Side-chain substitutions in a minibinder against ribosomal protein uS7

The target is small ribosomal subunit protein uS7.

Target sequence: MTSEVALFGKWSYSGVTCPDISLQDYICVKKNVFTPHSAGRYNKVRFRKAQCPIVERLANSMMMFGRNAGKKVMAVRIIEQAFEIIYLLTDKNPLQVLVEAVMNSGPREDSTRIGSAGTVRRQAVDVSPMRRVNHAVYLLTQGTRAAAFRNIRTVAECLADELINASKGSPNSYSIKQKDALERTAKSHR

Starting binder sequence: GDDWDEGFYSREFVEYYLENPEELLEYLLRMNEENDDLPMFDEEEIEYFAEMQIEMFRELLSS

This is the structural model for those sequences.
Amino acid sequence: MTSEVALFGKWSYSGVTCPDISLQDYICVKKNVFTPHSAGRYNKVRFRKAQCPIVERLANSMMMFGRNAGKKVMAVRIIEQAFEIIYLLTDKNPLQVLVEAVMNSGPREDSTRIGSAGTVRRQAVDVSPMRRVNHAVYLLTQGTRAAAFRNIRTVAECLADELINASKGSPNSYSIKQKDALERTAKSHR
Amino acid sequence: GDDWDEGFYSREFVEYYLENPEELLEYLLRMNEENDDLPMFDEEEIEYFAEMQIEMFRELLSS
Repeated sequence: MTSEVALFGKWSYSGVTCPDISLQDYICVKKNVFTPHSAGRYNKVRFRKAQCPIVERLANSMMMFGRNAGKKVMAVRIIEQAFEIIYLLTDKNPLQVLVEAVMNSGPREDSTRIGSAGTVRRQAVDVSPMRRVNHAVYLLTQGTRAAAFRNIRTVAECLADELINASKGSPNSYSIKQKDALERTAKSHR
Repeated sequence: GDDWDEGFYSREFVEYYLENPEELLEYLLRMNEENDDLPMFDEEEIEYFAEMQIEMFRELLSS
């Protein structure tokens, strides 16, 4: 049998694609890993972030805050549970759902402060593909953590719902709402 | 959520950083410098996200 590594032993990378050509090189699904927990030094080498598997990027962002900071084994378990929920609810490969959620959640345009000291002006700027992916990963995990704050649902359930809604571009996704708000604000500063 | 979820966003955690927003930024910058796994963002992104995080905390308490 040709060896094919599946994520968590279940989810095939085969056929997983990013429909947005501008983002496809920045959402890594080409490194077939069993577990998204590497000793890779993606943060320390210039331009290596695009080579980090997208599921590992999600895990890294999930563990950013609170007493769970640095608990990557637990972040990976949350994602494993969320992927089971995504499959049960959508009958789709959760890797594909994640790629589409990331694709949809990054603002294409944002605003930045310009001018000299004492002057406050904002100007619309295009967001690079790498920053779009970075933003998307942050927003998806921020929305998950926010949902768990006011909800008895588990973090895995909140993550699954956020990923599913974001993959559809639904305004029920925290990430989609925030992305749209950022883009609306940017347009007002054109 | 469950017992380990309490460490993300308790009410006390949100209230603390709303009163001490500079400490949130310092926390995130320190995490970026000290942990090869966390976070996958550059320092400019961390500064931007810290501002967004404070605004989200305000929204959590206002609803």

All structures here are predicted, and every change in binding is computed from them rather than measured.

1. p.Met40Leu + p.Leu60Asp is expected to reduce affinity relative to the starting binder, our initial template. In the template, Met40 lies against target Tyr42, Asn43, Lys49 and Cys52, while Leu60, in helix 4, covers target Ala146 and Phe149. The variant cannot be placed reliably, so its contacts are unknown. A carboxylate facing that nonpolar pair is a plausible liability, though neither substitution is tested alone. The template stays.

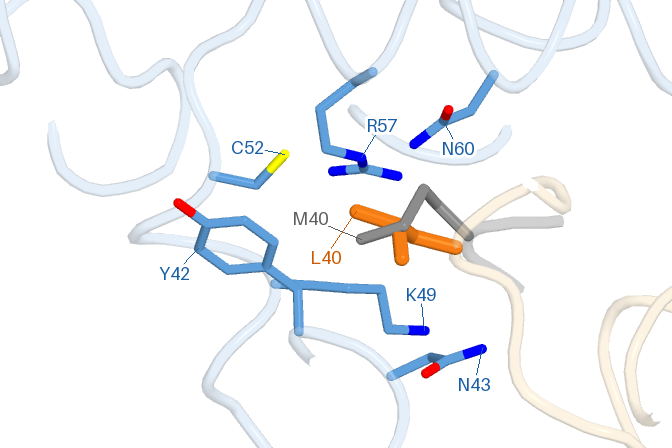
p.Met40Leu near target Tyr42, Asn43, Lys49 and Cys52, with the old side chain gray, the new one orange and target residues blue. Here and below, any dashes link polar atoms that lie close in one sampled model; some don't hold up in repeat predictions, and the text doesn't count them.

2. p.Met52Trp + p.Gln53Trp sends computed binding sharply down. In helix 4, binder Met52 only grazes the target, but Gln53 rests against target Phe65 and hydrogen-bonds to Tyr138 and Gln142. No dependable bound structure emerges for the variant. Adjacent indoles may be too bulky here and could disrupt those bonds. Both are discarded.

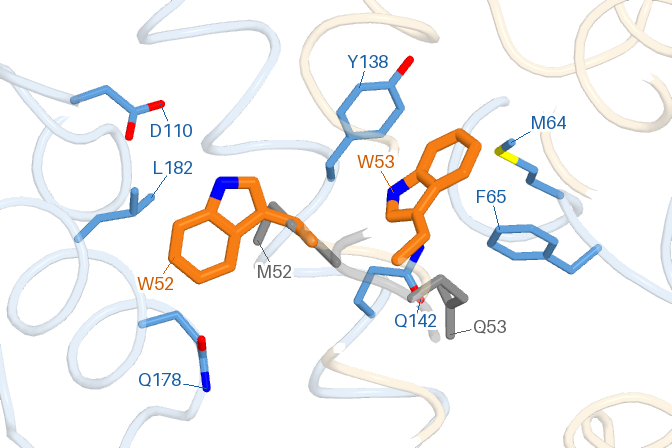
p.Met52Trp + p.Gln53Trp with target Phe65, Tyr138, Gln142 and Leu182.

3. p.Tyr27Leu + p.Gln53Asn leaves computed binding about level. Binder Tyr27, in helix 3, hydrogen-bonds to the backbone of target Met64, whereas leucine finds no lasting partner. Asn53 keeps the glutamine's contacts with target Phe65, Tyr138 and Gln142, suggesting that a shorter polar side chain serves here too. The template is unchanged.

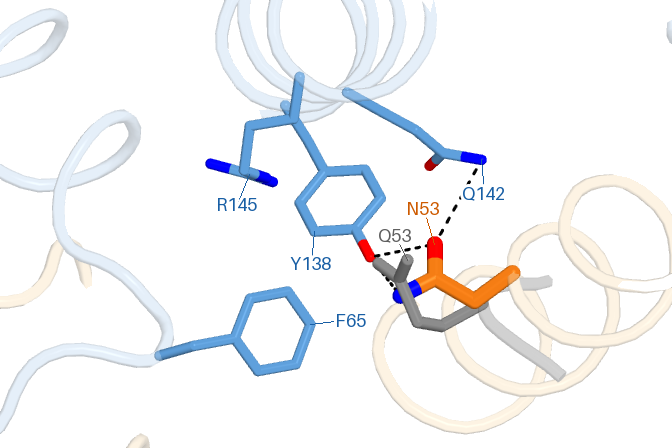
p.Gln53Asn among target Phe65, Tyr138, Gln142 and Arg145.

4. p.Glu45Gly + p.Phe49Leu is expected to hurt. In the template's helix 4, Glu45 touches target Arg131 and hydrogen-bonds to Asn134, and Phe49 sits against target His135 and Tyr138. The variant's placement is uncertain. Glycine removes a polar side chain and may loosen the helix, while leucine gives up an aromatic face, so either could be responsible. Neither is kept.

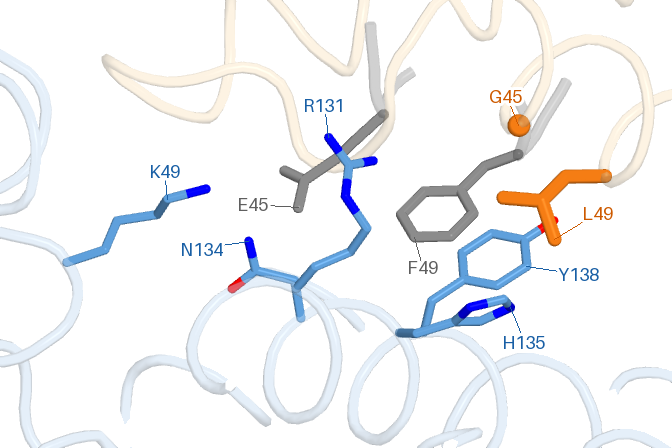
p.Glu45Gly + p.Phe49Leu beside target Arg131, Asn134, His135 and Tyr138.

5. p.Leu38Val + p.Ser63Ile makes little difference to predicted affinity. In the binder loop before helix 4, Leu38 touches target Met63 and Met64, and the smaller valine meets Asn60 instead. Binder Asp42 gains a salt bridge to target Lys49, possibly offsetting the lost hydrophobic contact. The binder's last residue has no stable partner as serine or isoleucine. The template stands.

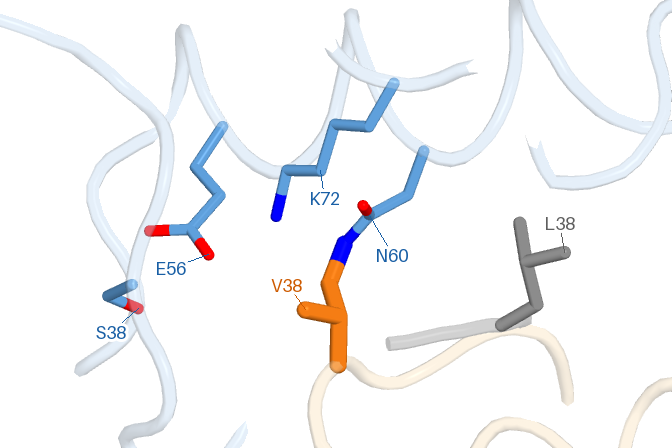
p.Leu38Val near target Ser38, Glu56, Asn60 and Lys72, with the old binder overlaid on the new pose.

6. p.Asp36Trp + p.Met40Ser is expected to be roughly neutral. Binder Asp36 gives up its salt bridge to target Lys44, and Met40 its seat against target Tyr42, Asn43, Lys49 and Cys52. Both replacements merely brush the surface, so these loop side chains appear dispensable. That hints that p.Leu60Asp is the costlier change in variant 1. Nothing is carried forward.

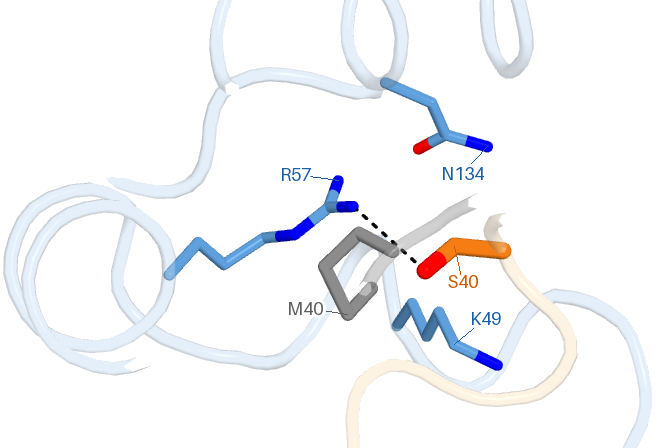
p.Met40Ser near target Lys49, Arg57 and Asn134, with the old binder overlaid on the new pose.

7. With p.Phe41Leu + p.Glu44Ser + p.Phe49Leu, computed binding goes down. The template's loop residue Phe41 contacts target Met64, Asn134 and Tyr138, its Glu44 pairs with target Arg131, and its Phe49 meets target His135 and Tyr138. There is no trustworthy model of the new complex. Both variants containing Leu49 fare worse, which suggests a preference for a ring without isolating it. The template is retained.

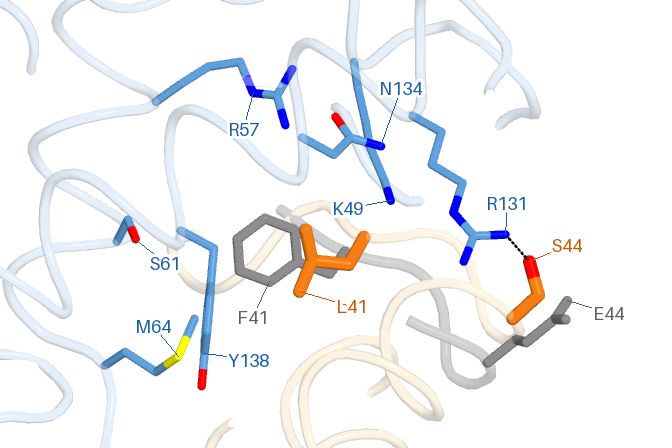
p.Phe41Leu + p.Glu44Ser with target Met64, Arg131, Asn134 and Tyr138.

8. p.Asp5Glu + p.Gly7Ile is expected to enhance affinity. Both sit in binder helix 1, where position 5 stays peripheral with either acid. Gly7 hardly reaches the target, but isoleucine meets target Met74. Added hydrophobic contact and a steadier helix are reasonable explanations, although distant contacts also change, with binder Met40 now reaching target Arg57. This variant becomes the template.

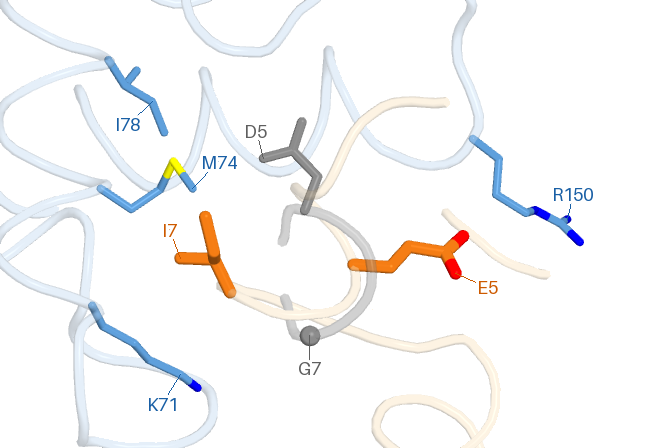
p.Asp5Glu + p.Gly7Ile near target Lys71, Met74, Ile78 and Arg150, with the old binder overlaid on the new pose.

9. With p.Phe41Tyr + p.Gln53Asp, computed binding goes up. Binder Tyr41 keeps its ring against target Asn134 and Tyr138, trading the Met64 contact for a hydrogen bond to Ser61. Binder Asp53 retains the contact with target Phe65 and the bond to Tyr138, and restores a bond to Gln142 that the current template lacks. Both seem to satisfy polar groups while preserving most of the packing, and both enter the template.

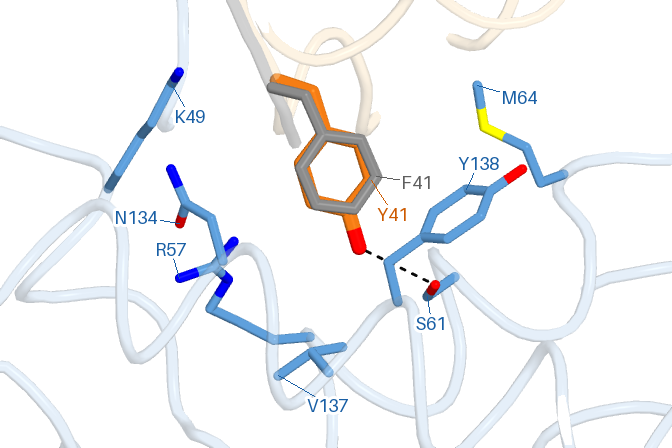
p.Phe41Tyr among target Ser61, Met64, Asn134 and Tyr138.

10. p.Tyr9Leu + p.Phe13Glu + p.Phe49Tyr is expected to help. Binder loop residue 9 keeps its contact with target Phe65 but lets go of Arg145 and Phe149. In helix 2, binder residue 13 exchanges contact with target Phe65 for a salt bridge to Arg67. Binder Tyr49 still lies against target His135 and Tyr138, now hydrogen-bonding to the histidine's side chain and backbone. The new polar pairings may outweigh the lost packing, though the credit cannot be divided. All three join the template.

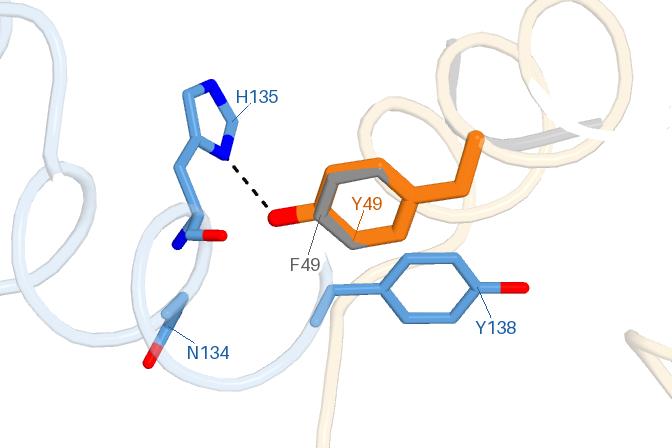
p.Phe49Tyr beside target Asn134, His135 and Tyr138.

11. p.Glu6Ala + p.Tyr49Asp is expected to reduce affinity greatly. Binder residue 6, in helix 1, loses its contact with target Met74. Asp49 makes none of the tyrosine's bonds to target His135 and only skims Tyr138, and the binder shifts on the target. A short, charged side chain probably cannot replace the ring, consistent with the Leu49 variants, but the alanine may contribute too. The template stays.

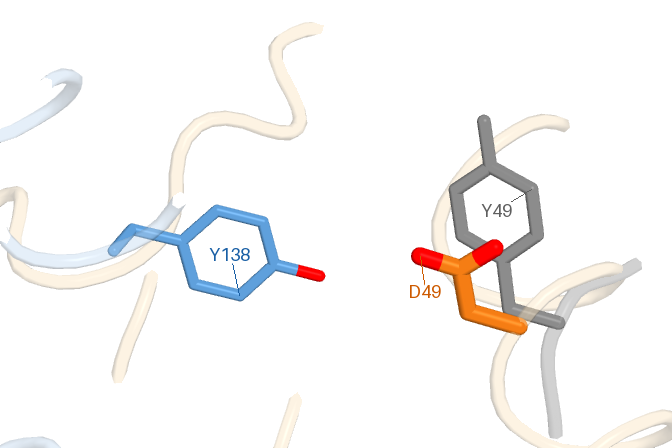
p.Tyr49Asp near target Tyr138, with the old binder overlaid on the new pose.

12. p.Gly1Asp + p.Asn32Tyr brings computed binding down. The template's Gly1 forms backbone hydrogen bonds with target Asn151, Ile152 and Arg153, whereas Asp1 is disengaged. Binder Tyr32, in helix 3, contacts target Met64 more fully than asparagine does, but the binder settles in a different position. Either substitution might drive that shift and release the N-terminus. Both are dropped.

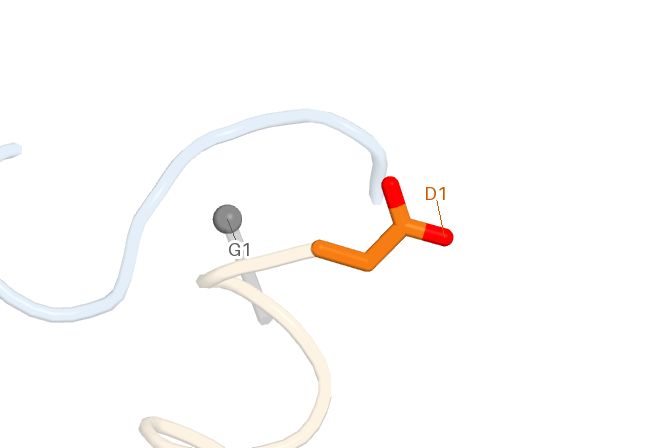
p.Gly1Asp with the old binder overlaid on the new pose and no target residue close enough to draw.

13. p.Phe8His + p.Glu45Gln is expected to hurt badly. Binder loop residue Phe8 nestles among target Phe65, Arg145 and Phe149. Histidine leaves Phe65 and Arg145 and bonds to the backbone of target Ala148 and Phe149, while the binder's N-terminus loses hydrogen bonds. Binder Gln45 keeps the bond to target Asn134 but, being neutral, forfeits the salt bridge to Arg131. Lost hydrophobic burial and lost charge pairing are both plausible causes. The template holds.

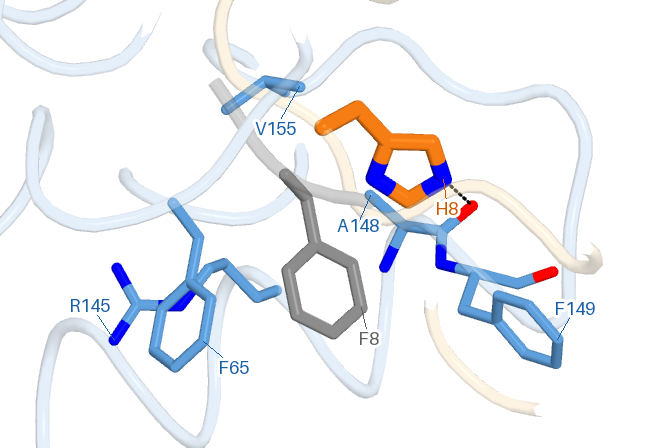
p.Phe8His among target Phe65, Arg145, Ala148, Phe149 and Val155.

14. With p.Asp3Gly + p.Tyr48Glu, computed binding is essentially unchanged. Binder residue 3, in helix 1, loses its hold on target Thr154 and Val155. In helix 4, Tyr48 hydrogen-bonds to target Asp110 and touches Leu182, whereas glutamate puts a like charge beside Asp110. Binder Glu6 gains a backbone bond to target Arg67, but the contacts do not really explain the tolerance. Neither substitution is adopted.

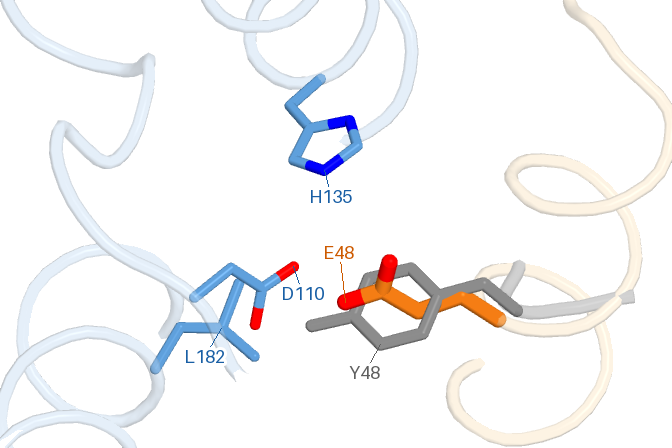
p.Tyr48Glu with target Asp110, His135 and Leu182.

15. p.Phe8Ile + p.Met40Tyr takes computed binding steeply down. Binder Ile8 touches target Val155 instead of Phe65, Arg145 and Phe149, and N-terminal hydrogen bonds are again lost. Binder Tyr40 keeps a backbone bond to target Lys49 but leaves Arg57, Asn60 and Ser61. Serine is tolerated at 40 in an earlier template, and both variants replacing Phe8 do very poorly, so position 8 is the stronger suspect, although tyrosine's bulk may also matter. The template is kept.

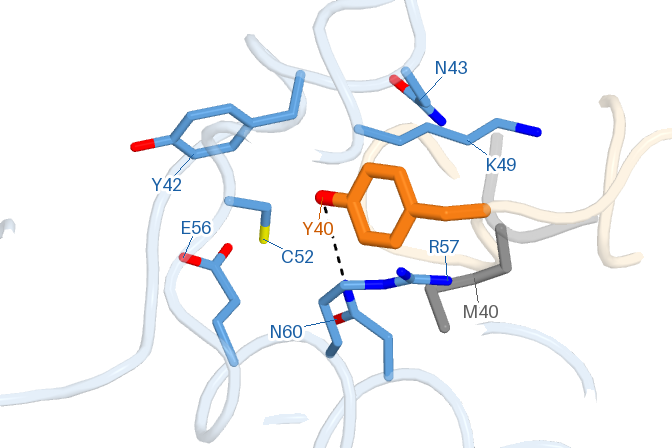
p.Met40Tyr near target Asn43, Lys49, Arg57 and Asn60.

The best design overall is variant 10, with predicted binding far better than the starting binder's. It carries p.Asp5Glu + p.Gly7Ile + p.Tyr9Leu + p.Phe13Glu + p.Phe41Tyr + p.Phe49Tyr + p.Gln53Asp, and its interface is modelled with confidence.

Final binder sequence: GDDWEEIFLSREEVEYYLENPEELLEYLLRMNEENDDLPMYDEEEIEYYAEMDIEMFRELLSS

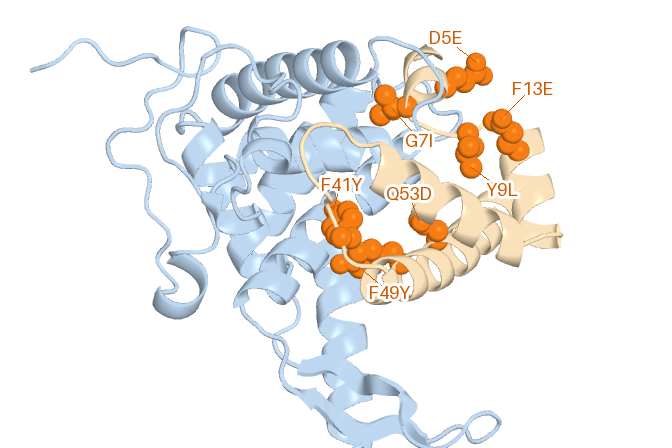
The whole final complex, with the target pale blue, the binder pale orange and side chains that differ from the start as orange spheres.

For this target, the predictions favor aromatic anchors supported by polar pairings, with the caveat that every substitution is tested alongside others. The main anchors appear to be binder Phe8, against target Phe65, Arg145 and Phe149, and tyrosines at binder 41 and 49, which both touch target Tyr138 and hydrogen-bond to Ser61 and His135, respectively. Around them, the favored binder has a compact polar residue at 53 for target Tyr138 and Gln142, and acids at 13 for target Arg67 and at 44 and 45 for target Arg131. It also has hydrophobic side chains at 7 and 60, which finally meet target Val155 and the Ala146 and Phe149 patch, respectively, and it keeps glycine at 1.

Binder positions 3, 27, 36, 38, 48 and 63 look more forgiving. The predictions argue against losing the rings at 41 and 49, replacing Phe8 with histidine or isoleucine, crowding 52 and 53 with tryptophans, removing the charge at 45, or putting an acid at 60.